Student: The binder covers a largely beta-strand surface of Pcc1, a transcription factor from leotiomyceta. What does it meet there?

Target, possibly one domain of the protein: MPSPDFPYSLTLRIPLPSQRLAETALKALVVDAELSPLVRRGLAVERHLLMVDYAAATNRMLRVAVNSFLDNVKVVLHVMQLLDVDVLQWQSQVPSS

Starting antibody Fv, numbered sequentially along each chain: VH: EVQLVESGGGLVQPKGSLKLSCAASGFDFEYYKMNWVRQAPGKGLEWVARINVKGFDYVTYYADSVKDRFTISRDDSQSMLYLQMNNLKTEDTAMYYCVRGIYGYWGQGTSVTVSS VL: DIQMTQSPASLSASVGETVTITCRASGNIGNDLAWFQQKQGKSPQLLVYNADTLDDGVPSRFSGSGSGTQYSLKINSLQPEDFGSYYCQHDSFSSWTFGGGTKLEIK

In silico complex, binder last:
Amino acid sequence: MPSPDFPYSLTLRIPLPSQRLAETALKALVVDAELSPLVRRGLAVERHLLMVDYAAATNRMLRVAVNSFLDNVKVVLHVMQLLDVDVLQWQSQVPSS
Amino acid sequence: EVQLVESGGGLVQPKGSLKLSCAASGFDFEYYKMNWVRQAPGKGLEWVARINVKGFDYVTYYADSVKDRFTISRDDSQSMLYLQMNNLKTEDTAMYYCVRGIYGYWGQGTSVTVSS
Amino acid sequence: DIQMTQSPASLSASVGETVTITCRASGNIGNDLAWFQQKQGKSPQLLVYNADTLDDGVPSRFSGSGSGTQYSLKINSLQPEDFGSYYCQHDSFSSWTFGGGTKLEIK
Repeated sequence: MPSPDFPYSLTLRIPLPSQRLAETALKALVVDAELSPLVRRGLAVERHLLMVDYAAATNRMLRVAVNSFLDNVKVVLHVMQLLDVDVLQWQSQVPSS
Repeated sequence: EVQLVESGGGLVQPKGSLKLSCAASGFDFEYYKMNWVRQAPGKGLEWVARINVKGFDYVTYYADSVKDRFTISRDDSQSMLYLQMNNLKTEDTAMYYCVRGIYGYWGQGTSVTVSS
Repeated sequence: DIQMTQSPASLSASVGETVTITCRASGNIGNDLAWFQQKQGKSPQLLVYNADTLDDGVPSRFSGSGSGTQYSLKINSLQPEDFGSYYCQHDSFSSWTFGGGTKLEIK
């Protein structure tokens, strides 16, 4: 049940190219978060989706937090494209066991 | 490989208690919401409870039918999900499934029978 | 709260036929809908999520469609391994709601 102190909430479902990339993006985004005590954010993975729960004390805080988060996602995805292509090509030549 | 193994089911009398466990492996447990779902014999699926991740303060949610009697919890360091069931009723008789995330990998289930 | 009405409750069909199962939501659910298959004596398995996205490894003869309050699962060219029960499911912020299920029996 949502907290009365955080009445404005939403969930984002952000598709990524794979489950592995969704997990990698989550780990990067968790480190970057500095949230107000009036904003709550939960990051989770579901298949190839990055799932984001937000709750906030006001609708304005919710919108600002979500927009800032989406900007951060764009940055993380850009970095992953530049670095991950090289890492994935290297890793794909080593069998996982 | 993703695995979810439920345990702790059994036969219990009405008003009794049981604690179900779900051991998770093969994925980063701490980054997934977790659910319990039950299925009474010959019946459909009924959602029971959900627990969010640490970043969302482990907020919990319950079906009205179990609220105030059941408690969902998790231990991320051991990759364990729990369901404490108190004041059990015959209508709680079901197979209980541990379910990862919103769309789910489902465990095999553990059977709970509440009967005098 | 959103309620899910699934139909039909049971269905018999022959191998090779095409069948359609439907779910109606009591309000707009924004494509937050999934379909599950449960074979006899087994736990449910995801088929479709986000209304129309097939999970990895699910045969292309399965397809999901719909929007708003009406959603369908279609199975083309039914195979013997497709018999069992099918459930739709809505995910909200805090909870899940399942449809009542459809038992598919193969003739």

Tutor: The target's strands present Arg13, Arg40, Glu46 and Asp53 among uncharged residues such as Gly42, Leu49 and Met51, beside a loop bearing Arg47 and His48. All structures and outcomes here come from prediction, with nothing measured at the bench. Each variant is compared with the template, the best design so far.

Student: What do the replacements heavy-chain K33L and light-chain Y49F do?

Tutor: Predicted binding is much weaker, with no reliable pose. Leucine cannot keep Lys33's salt bridge to target Asp53, and phenylalanine lacks the hydroxyl suited to Tyr49's hydrogen bond with target His48. Either loss could matter.

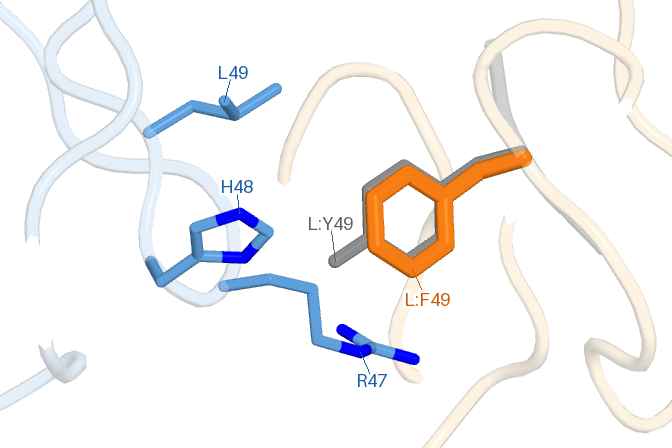
Light-chain Y49F, overlaid on the earlier pose, by target Arg47, His48 and Leu49, with old side chains gray, new ones orange and target residues blue. In every panel, a dashed line is a polar contact in that particular model; the description keeps to bonds found in a majority of the models.

Student: And heavy-chain G55L and F56I with light-chain F93W?

Tutor: They are predicted to be very damaging, leaving the placement uncertain. Phe56 lay across target Arg40 to Gly42 and Asp53 to Ala55, and Phe93 against target Ser9, Leu10 and Asp53. Reshaping both while enlarging Gly55 may spoil the fit.

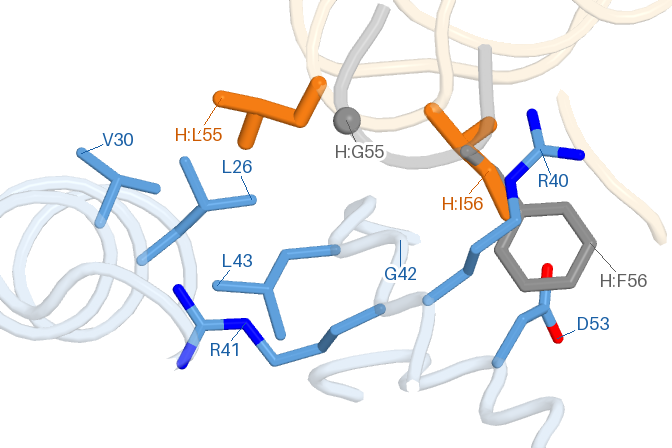
Heavy-chain F56I and G55L near target Arg40, Arg41, Gly42 and Asp53.

Student: How about heavy-chain N52D, F56Y and Y105R with light-chain D55K?

Tutor: The modelled interface deteriorates sharply, and no dependable pose emerges. Repulsion is plausible: aspartate replaces a hydrogen-bond partner of target Asp53, and lysine replaces the salt-bridge partner of target Arg47.

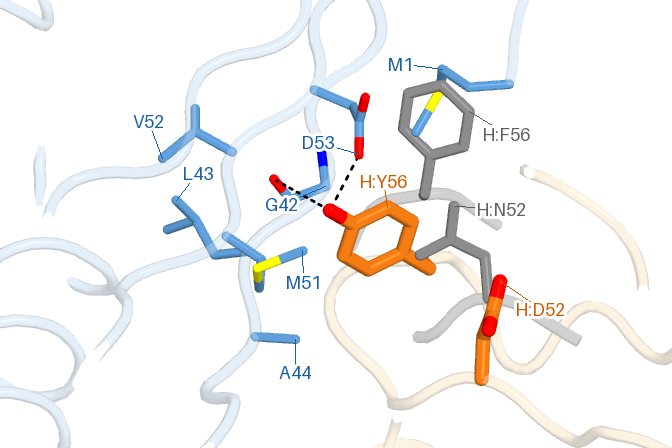
Heavy-chain F56Y and N52D near target Gly42, Met51 and Asp53.

Student: What of heavy-chain G55Q, I102P and G104N with light-chain D55N?

Tutor: These are predicted to be very harmful, with the docking unresolved. The backbone at Ile102 and Gly104 hydrogen-bonded to target Glu46 and Arg47. Proline has no amide hydrogen and may distort that loop, while D55N removes the charge facing Arg47.

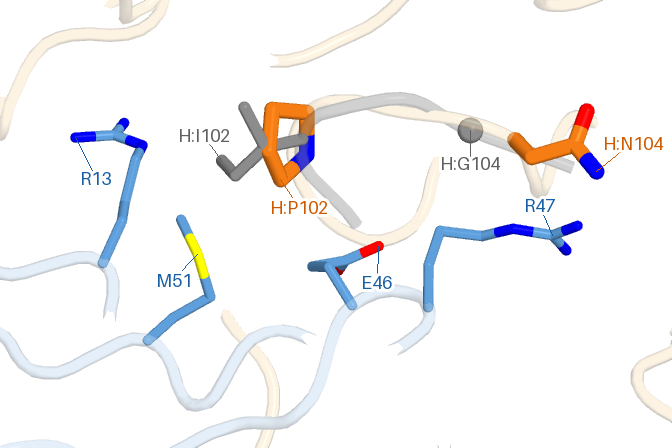
Heavy-chain I102P and G104N near target Glu46, Arg47 and Met51.

Student: Suppose we take heavy-chain N52H, F56M and D57G with light-chain N31D.

Tutor: The modelled interface improves, and this becomes the template. Flexible Met56 keeps most of phenylalanine's contacts, and heavy-chain Tyr32 gains target Ala44. Yet position 52 loses its hydrogen bond to target Asp53, salt bridges to target Arg40 and Lys27 disappear, and Asp31 makes no lasting contact. The contacts don't explain the gain.

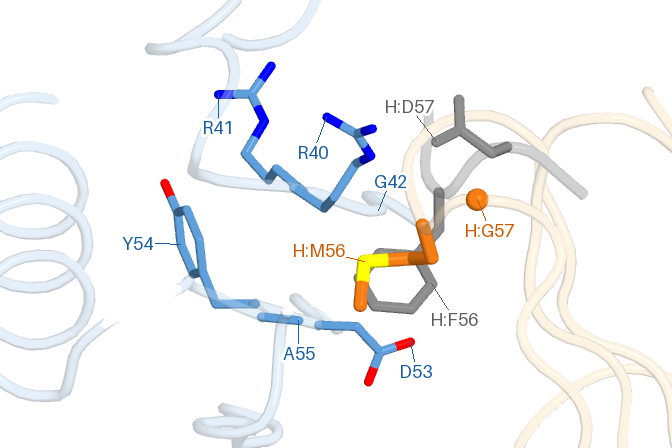
Heavy-chain F56M and D57G by target Arg40, Arg41, Gly42 and Asp53.

Student: Then heavy-chain V53L and R100K with light-chain D91P?

Tutor: Predicted binding is weaker. The longer Leu53 reaches target Gly42 and Leu43, but Lys100 has no stable partner and heavy-chain Tyr32 leaves target Ala44. Pro91 gives up the salt bridge to target Arg13, although light-chain Gly30 and Asn50 now hydrogen-bond to that arginine.

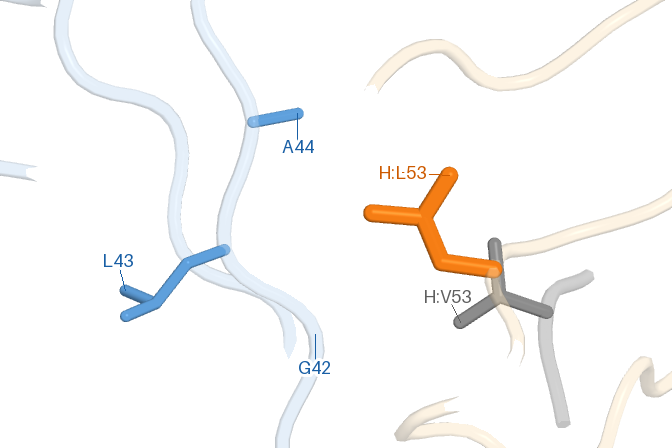
Heavy-chain V53L beside target Gly42, Leu43 and Ala44.

Student: What happens with heavy-chain V53Q and G101N?

Tutor: They are predicted to be tolerated, with no real gain, so the template stays. Where the old residues only grazed the surface, Gln53 hydrogen-bonds to target Asp53 and Asn101 to target Glu46. Meanwhile target Arg13 trades its salt bridge with light-chain Asp91 for a hydrogen bond with Asn50. Extra hydrogen bonds need not raise predicted affinity.

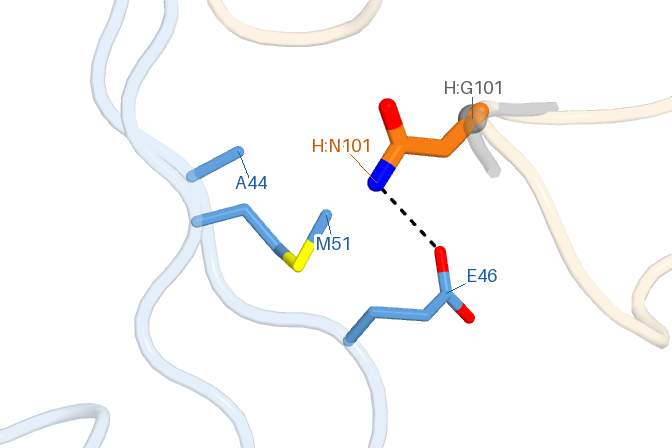
Heavy-chain G101N near target Ala44, Glu46 and Met51.

Student: And heavy-chain G55S and G104R with light-chain D55N and D91N?

Tutor: The modelled interface deteriorates badly, without a trustworthy pose. The acids that paired with target Arg47 and Arg13 are both neutralized, and Arg104 brings bulk and positive charge where glycine sat near Arg47, probably a poor match.

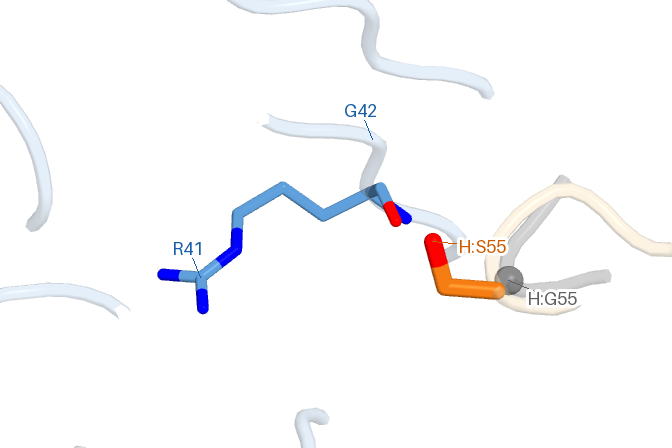
Heavy-chain G55S, overlaid on the earlier pose, by target Arg41 and Gly42.

Student: How do heavy-chain Y31L and H52I with light-chain Y49R fare?

Tutor: They are predicted to be severely damaging, and the binder finds no clear placement. Tyr31 and His52 made only glancing contact, but Tyr49 rested against target Arg47, His48 and Leu49. Putting a positive charge in place of that ring may be the costliest part.

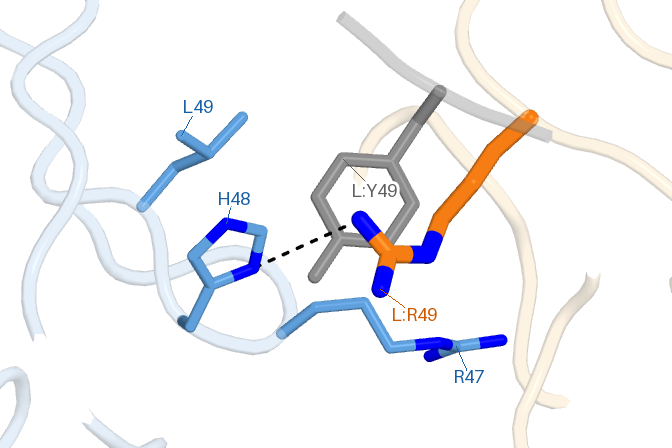
Light-chain Y49R by target Arg47, His48 and Leu49.

Student: What about heavy-chain G55S, G57T and Y105N with light-chain F93R?

Tutor: Predicted binding is far weaker. Ser55 gains a hydrogen bond to target Leu43's backbone, while positions 57 and 105 remain marginal. Arg93 loses the ring's packing on target Ser9 and Asp53, and heavy-chain Ile102 and Tyr103 come off target Met51 and Leu49. That lost packing may outweigh the new bond.

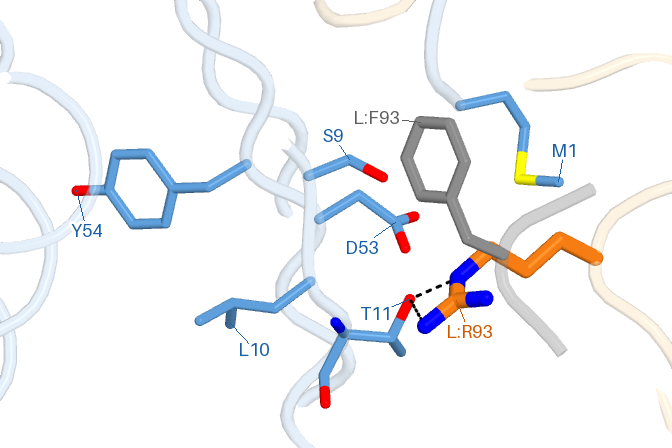
Light-chain F93R near target Ser9, Thr11 and Asp53.

Student: And heavy-chain H52S and R100Y with light-chain Y49L and D55E?

Tutor: They are predicted to be highly harmful, with no settled pose. Both light-chain residues held target Arg47. Leucine cannot hydrogen-bond to target His48 as tyrosine did, and glutamate keeps the charge but lengthens its reach. The heavy-chain replacements could also contribute.

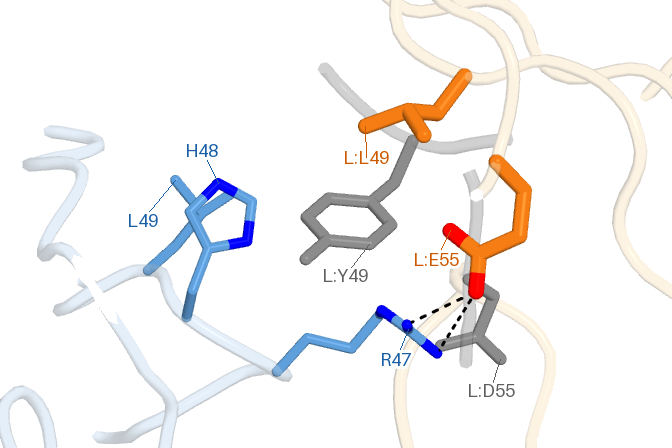
Light-chain Y49L and D55E by target Arg47, His48 and Leu49.

Student: Consider heavy-chain H52N and Y103L with light-chain D55R and F93N.

Tutor: The modelled interface deteriorates greatly. Asn52 regains its hydrogen bond to target Asp53, and Leu103 engages target Glu46 in place of tyrosine's partners, Arg13 and Leu49. But Arg55 turns the salt bridge with target Arg47 into a likely repulsion, light-chain Tyr49 loses that arginine, and Asn93 merely brushes target Thr11.

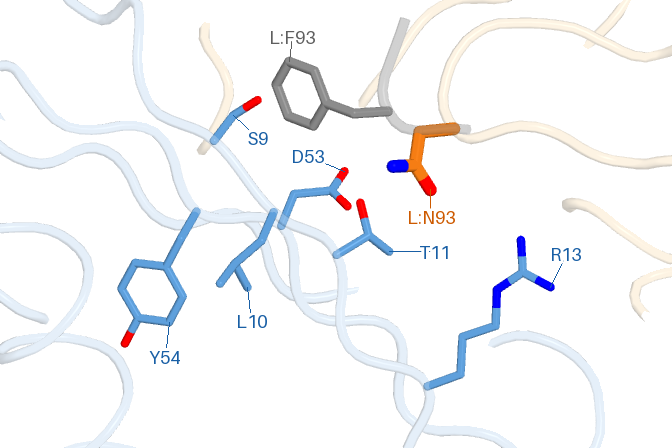
Light-chain F93N near target Ser9, Thr11 and Asp53.

Student: What comes of heavy-chain Y31F and G55S with light-chain D91E and F93V?

Tutor: Predicted binding is much weaker, and the binder shifts. Phe31 settles on target Leu26 and Lys27, and Ser55 bonds to target Leu43's backbone. However, Glu91 and Val93 lose their hold on the target, and heavy-chain Met56 leaves target Arg40 and Asp53. The new contacts seem a poor trade.

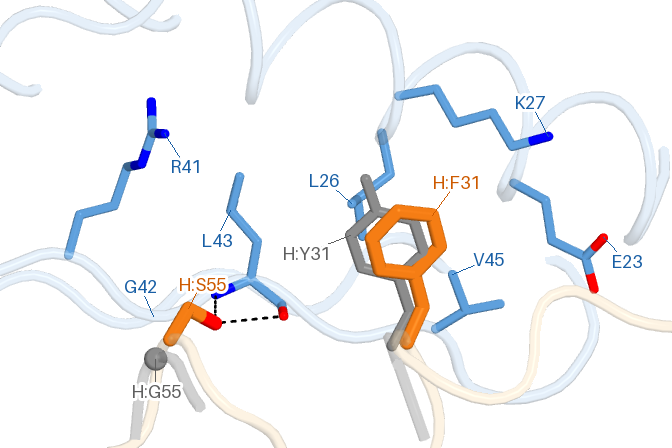
Heavy-chain Y31F and G55S near target Leu26, Lys27 and Leu43, with the old binder overlaid on the new pose.

Student: How about heavy-chain Y32W and G101K with light-chain F93L?

Tutor: They are predicted to be very damaging, and the pose is uncertain. Larger side chains may crowd target Ala44, where Tyr32 packed, and target Glu46, beside Gly101. Leucine also lacks the flat ring that covered target Ser9 and Asp53.

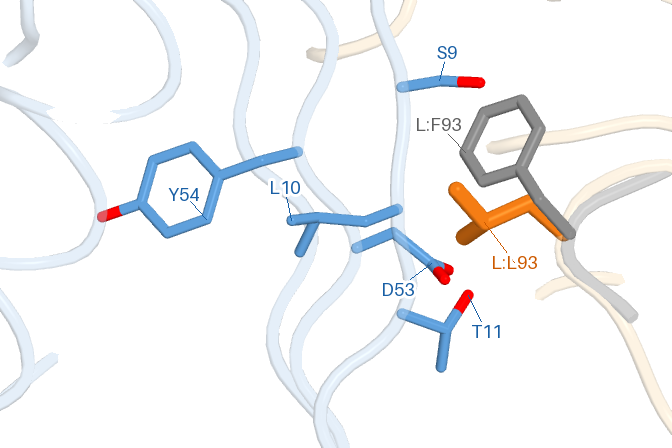
Light-chain F93L, overlaid on the earlier pose, near target Ser9 and Asp53.

Student: And heavy-chain Y105R with light-chain W96K?

Tutor: The pair is predicted to be advantageous and enters the template. Direct contacts don't say why: Arg105 puts a like charge near target Arg47, which tyrosine only skimmed, and position 96 has no consistent contact before or after. The effect may be indirect, as backbone hydrogen bonds form from heavy-chain Tyr103 to target Glu46 and from light-chain Gly30 to target Arg13. Light-chain Asp91's salt bridge is lost.

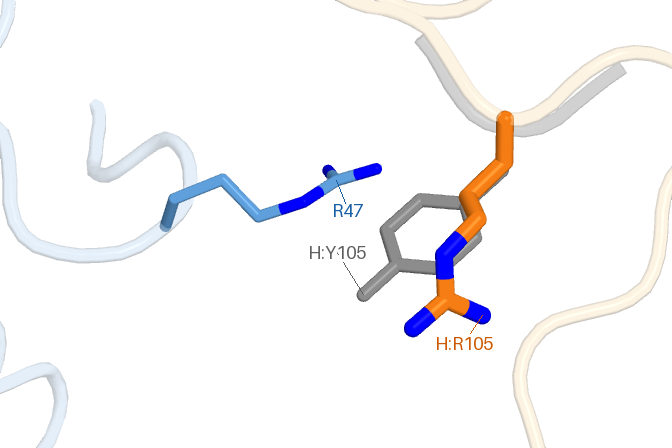
Heavy-chain Y105R beside target Arg47.

Student: What do heavy-chain M56S and light-chain S92Q do?

Tutor: The modelled interface deteriorates steeply. Ser56 makes a backbone hydrogen bond with target Arg41 but loses methionine's packing across target Arg40 to Gly42, Asp53 and Ala55. Position 92 stays out of steady contact, so serine's small size is the likelier cause.

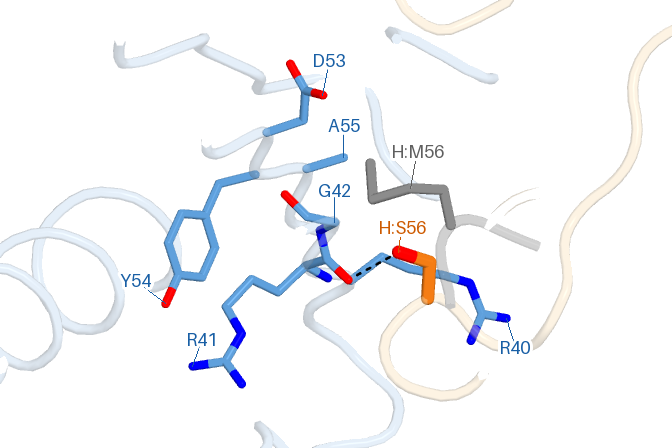
Heavy-chain M56S by target Arg40, Arg41, Asp53 and Ala55.

Student: And heavy-chain M56L and I102N with light-chain T53N?

Tutor: Predicted binding is stronger, making this the template. Leu56 covers less than methionine but still packs on target Arg40, Arg41 and Asp53. Asn102 retains the backbone bond to target Glu46 and the contact with Met51, and Asn53 sits closer against target His48. Heavy-chain Tyr103 gains Met51 and light-chain Leu46 gains target Arg47, suggesting a snugger fit that no single replacement can be credited with.

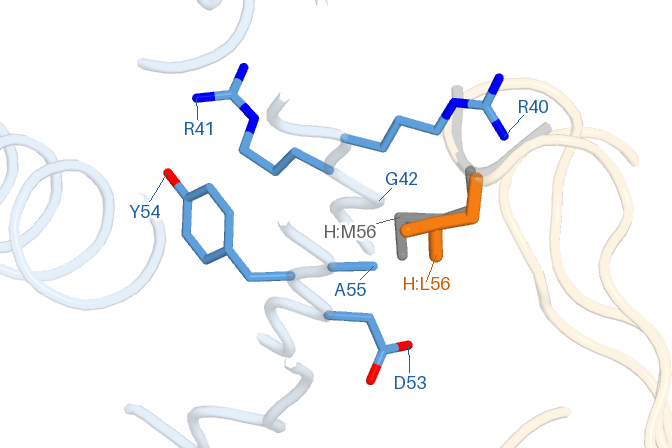
Heavy-chain M56L by target Arg40, Arg41 and Asp53.

Student: What about light-chain N53T and K96F?

Tutor: They are predicted to be harmful. Thr53 still meets target His48, and Phe96, like lysine, has no steady partner. Heavy-chain Arg100 gains a salt bridge to target Glu46, but Tyr103 and Gly104 lose their backbone bonds to Glu46 and Arg47, so that loop may be seated less well.

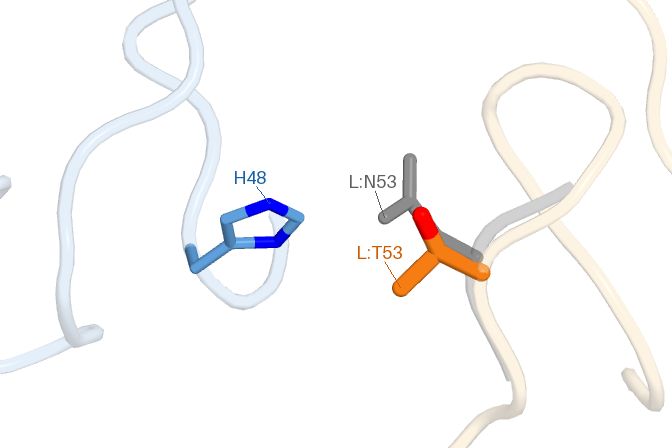
Light-chain N53T beside target His48.

Student: Which design is best overall?

Tutor: The one carrying heavy-chain N52H, F56L, D57G, I102N and Y105R with light-chain N31D, T53N and W96K. Its modelled interface is confident and far better than the starting one.

Final design: VH: EVQLVESGGGLVQPKGSLKLSCAASGFDFEYYKMNWVRQAPGKGLEWVARIHVKGLGYVTYYADSVKDRFTISRDDSQSMLYLQMNNLKTEDTAMYYCVRGNYGRWGQGTSVTVSS VL: DIQMTQSPASLSASVGETVTITCRASGNIGDDLAWFQQKQGKSPQLLVYNADNLDDGVPSRFSGSGSGTQYSLKINSLQPEDFGSYYCQHDSFSSKTFGGGTKLEIK

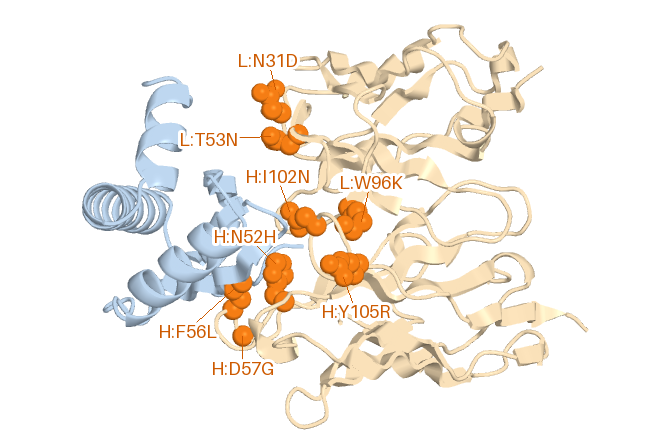
The final complex, with the target pale blue, the binder pale orange and side chains that differ from the start as orange spheres.

Student: So what does this target want?

Tutor: The predictions favor backbone hydrogen bonds from heavy-chain positions 102 to 104 to target Glu46 and Arg47, with Tyr103 covering Leu49 and Met51. They favor complementary charges: heavy-chain Lys33 for target Asp53, light-chain Asp32 for target Arg13, and light-chain Asp55 for Arg47. Packing comes from light-chain Tyr49 on the Arg47 and His48 loop, light-chain Phe93 on target Ser9 and Asp53, heavy-chain Tyr32 on target Ala44, and a sizeable hydrophobic residue such as leucine or methionine at heavy-chain 56.

They disfavor shrinking that residue to serine, enlarging heavy-chain Gly55 or Gly104, and replacing light-chain Tyr49, Asp55 or Phe93. Every such variant has much weaker predicted binding, though each carries other replacements too, so the individual blame remains an inference.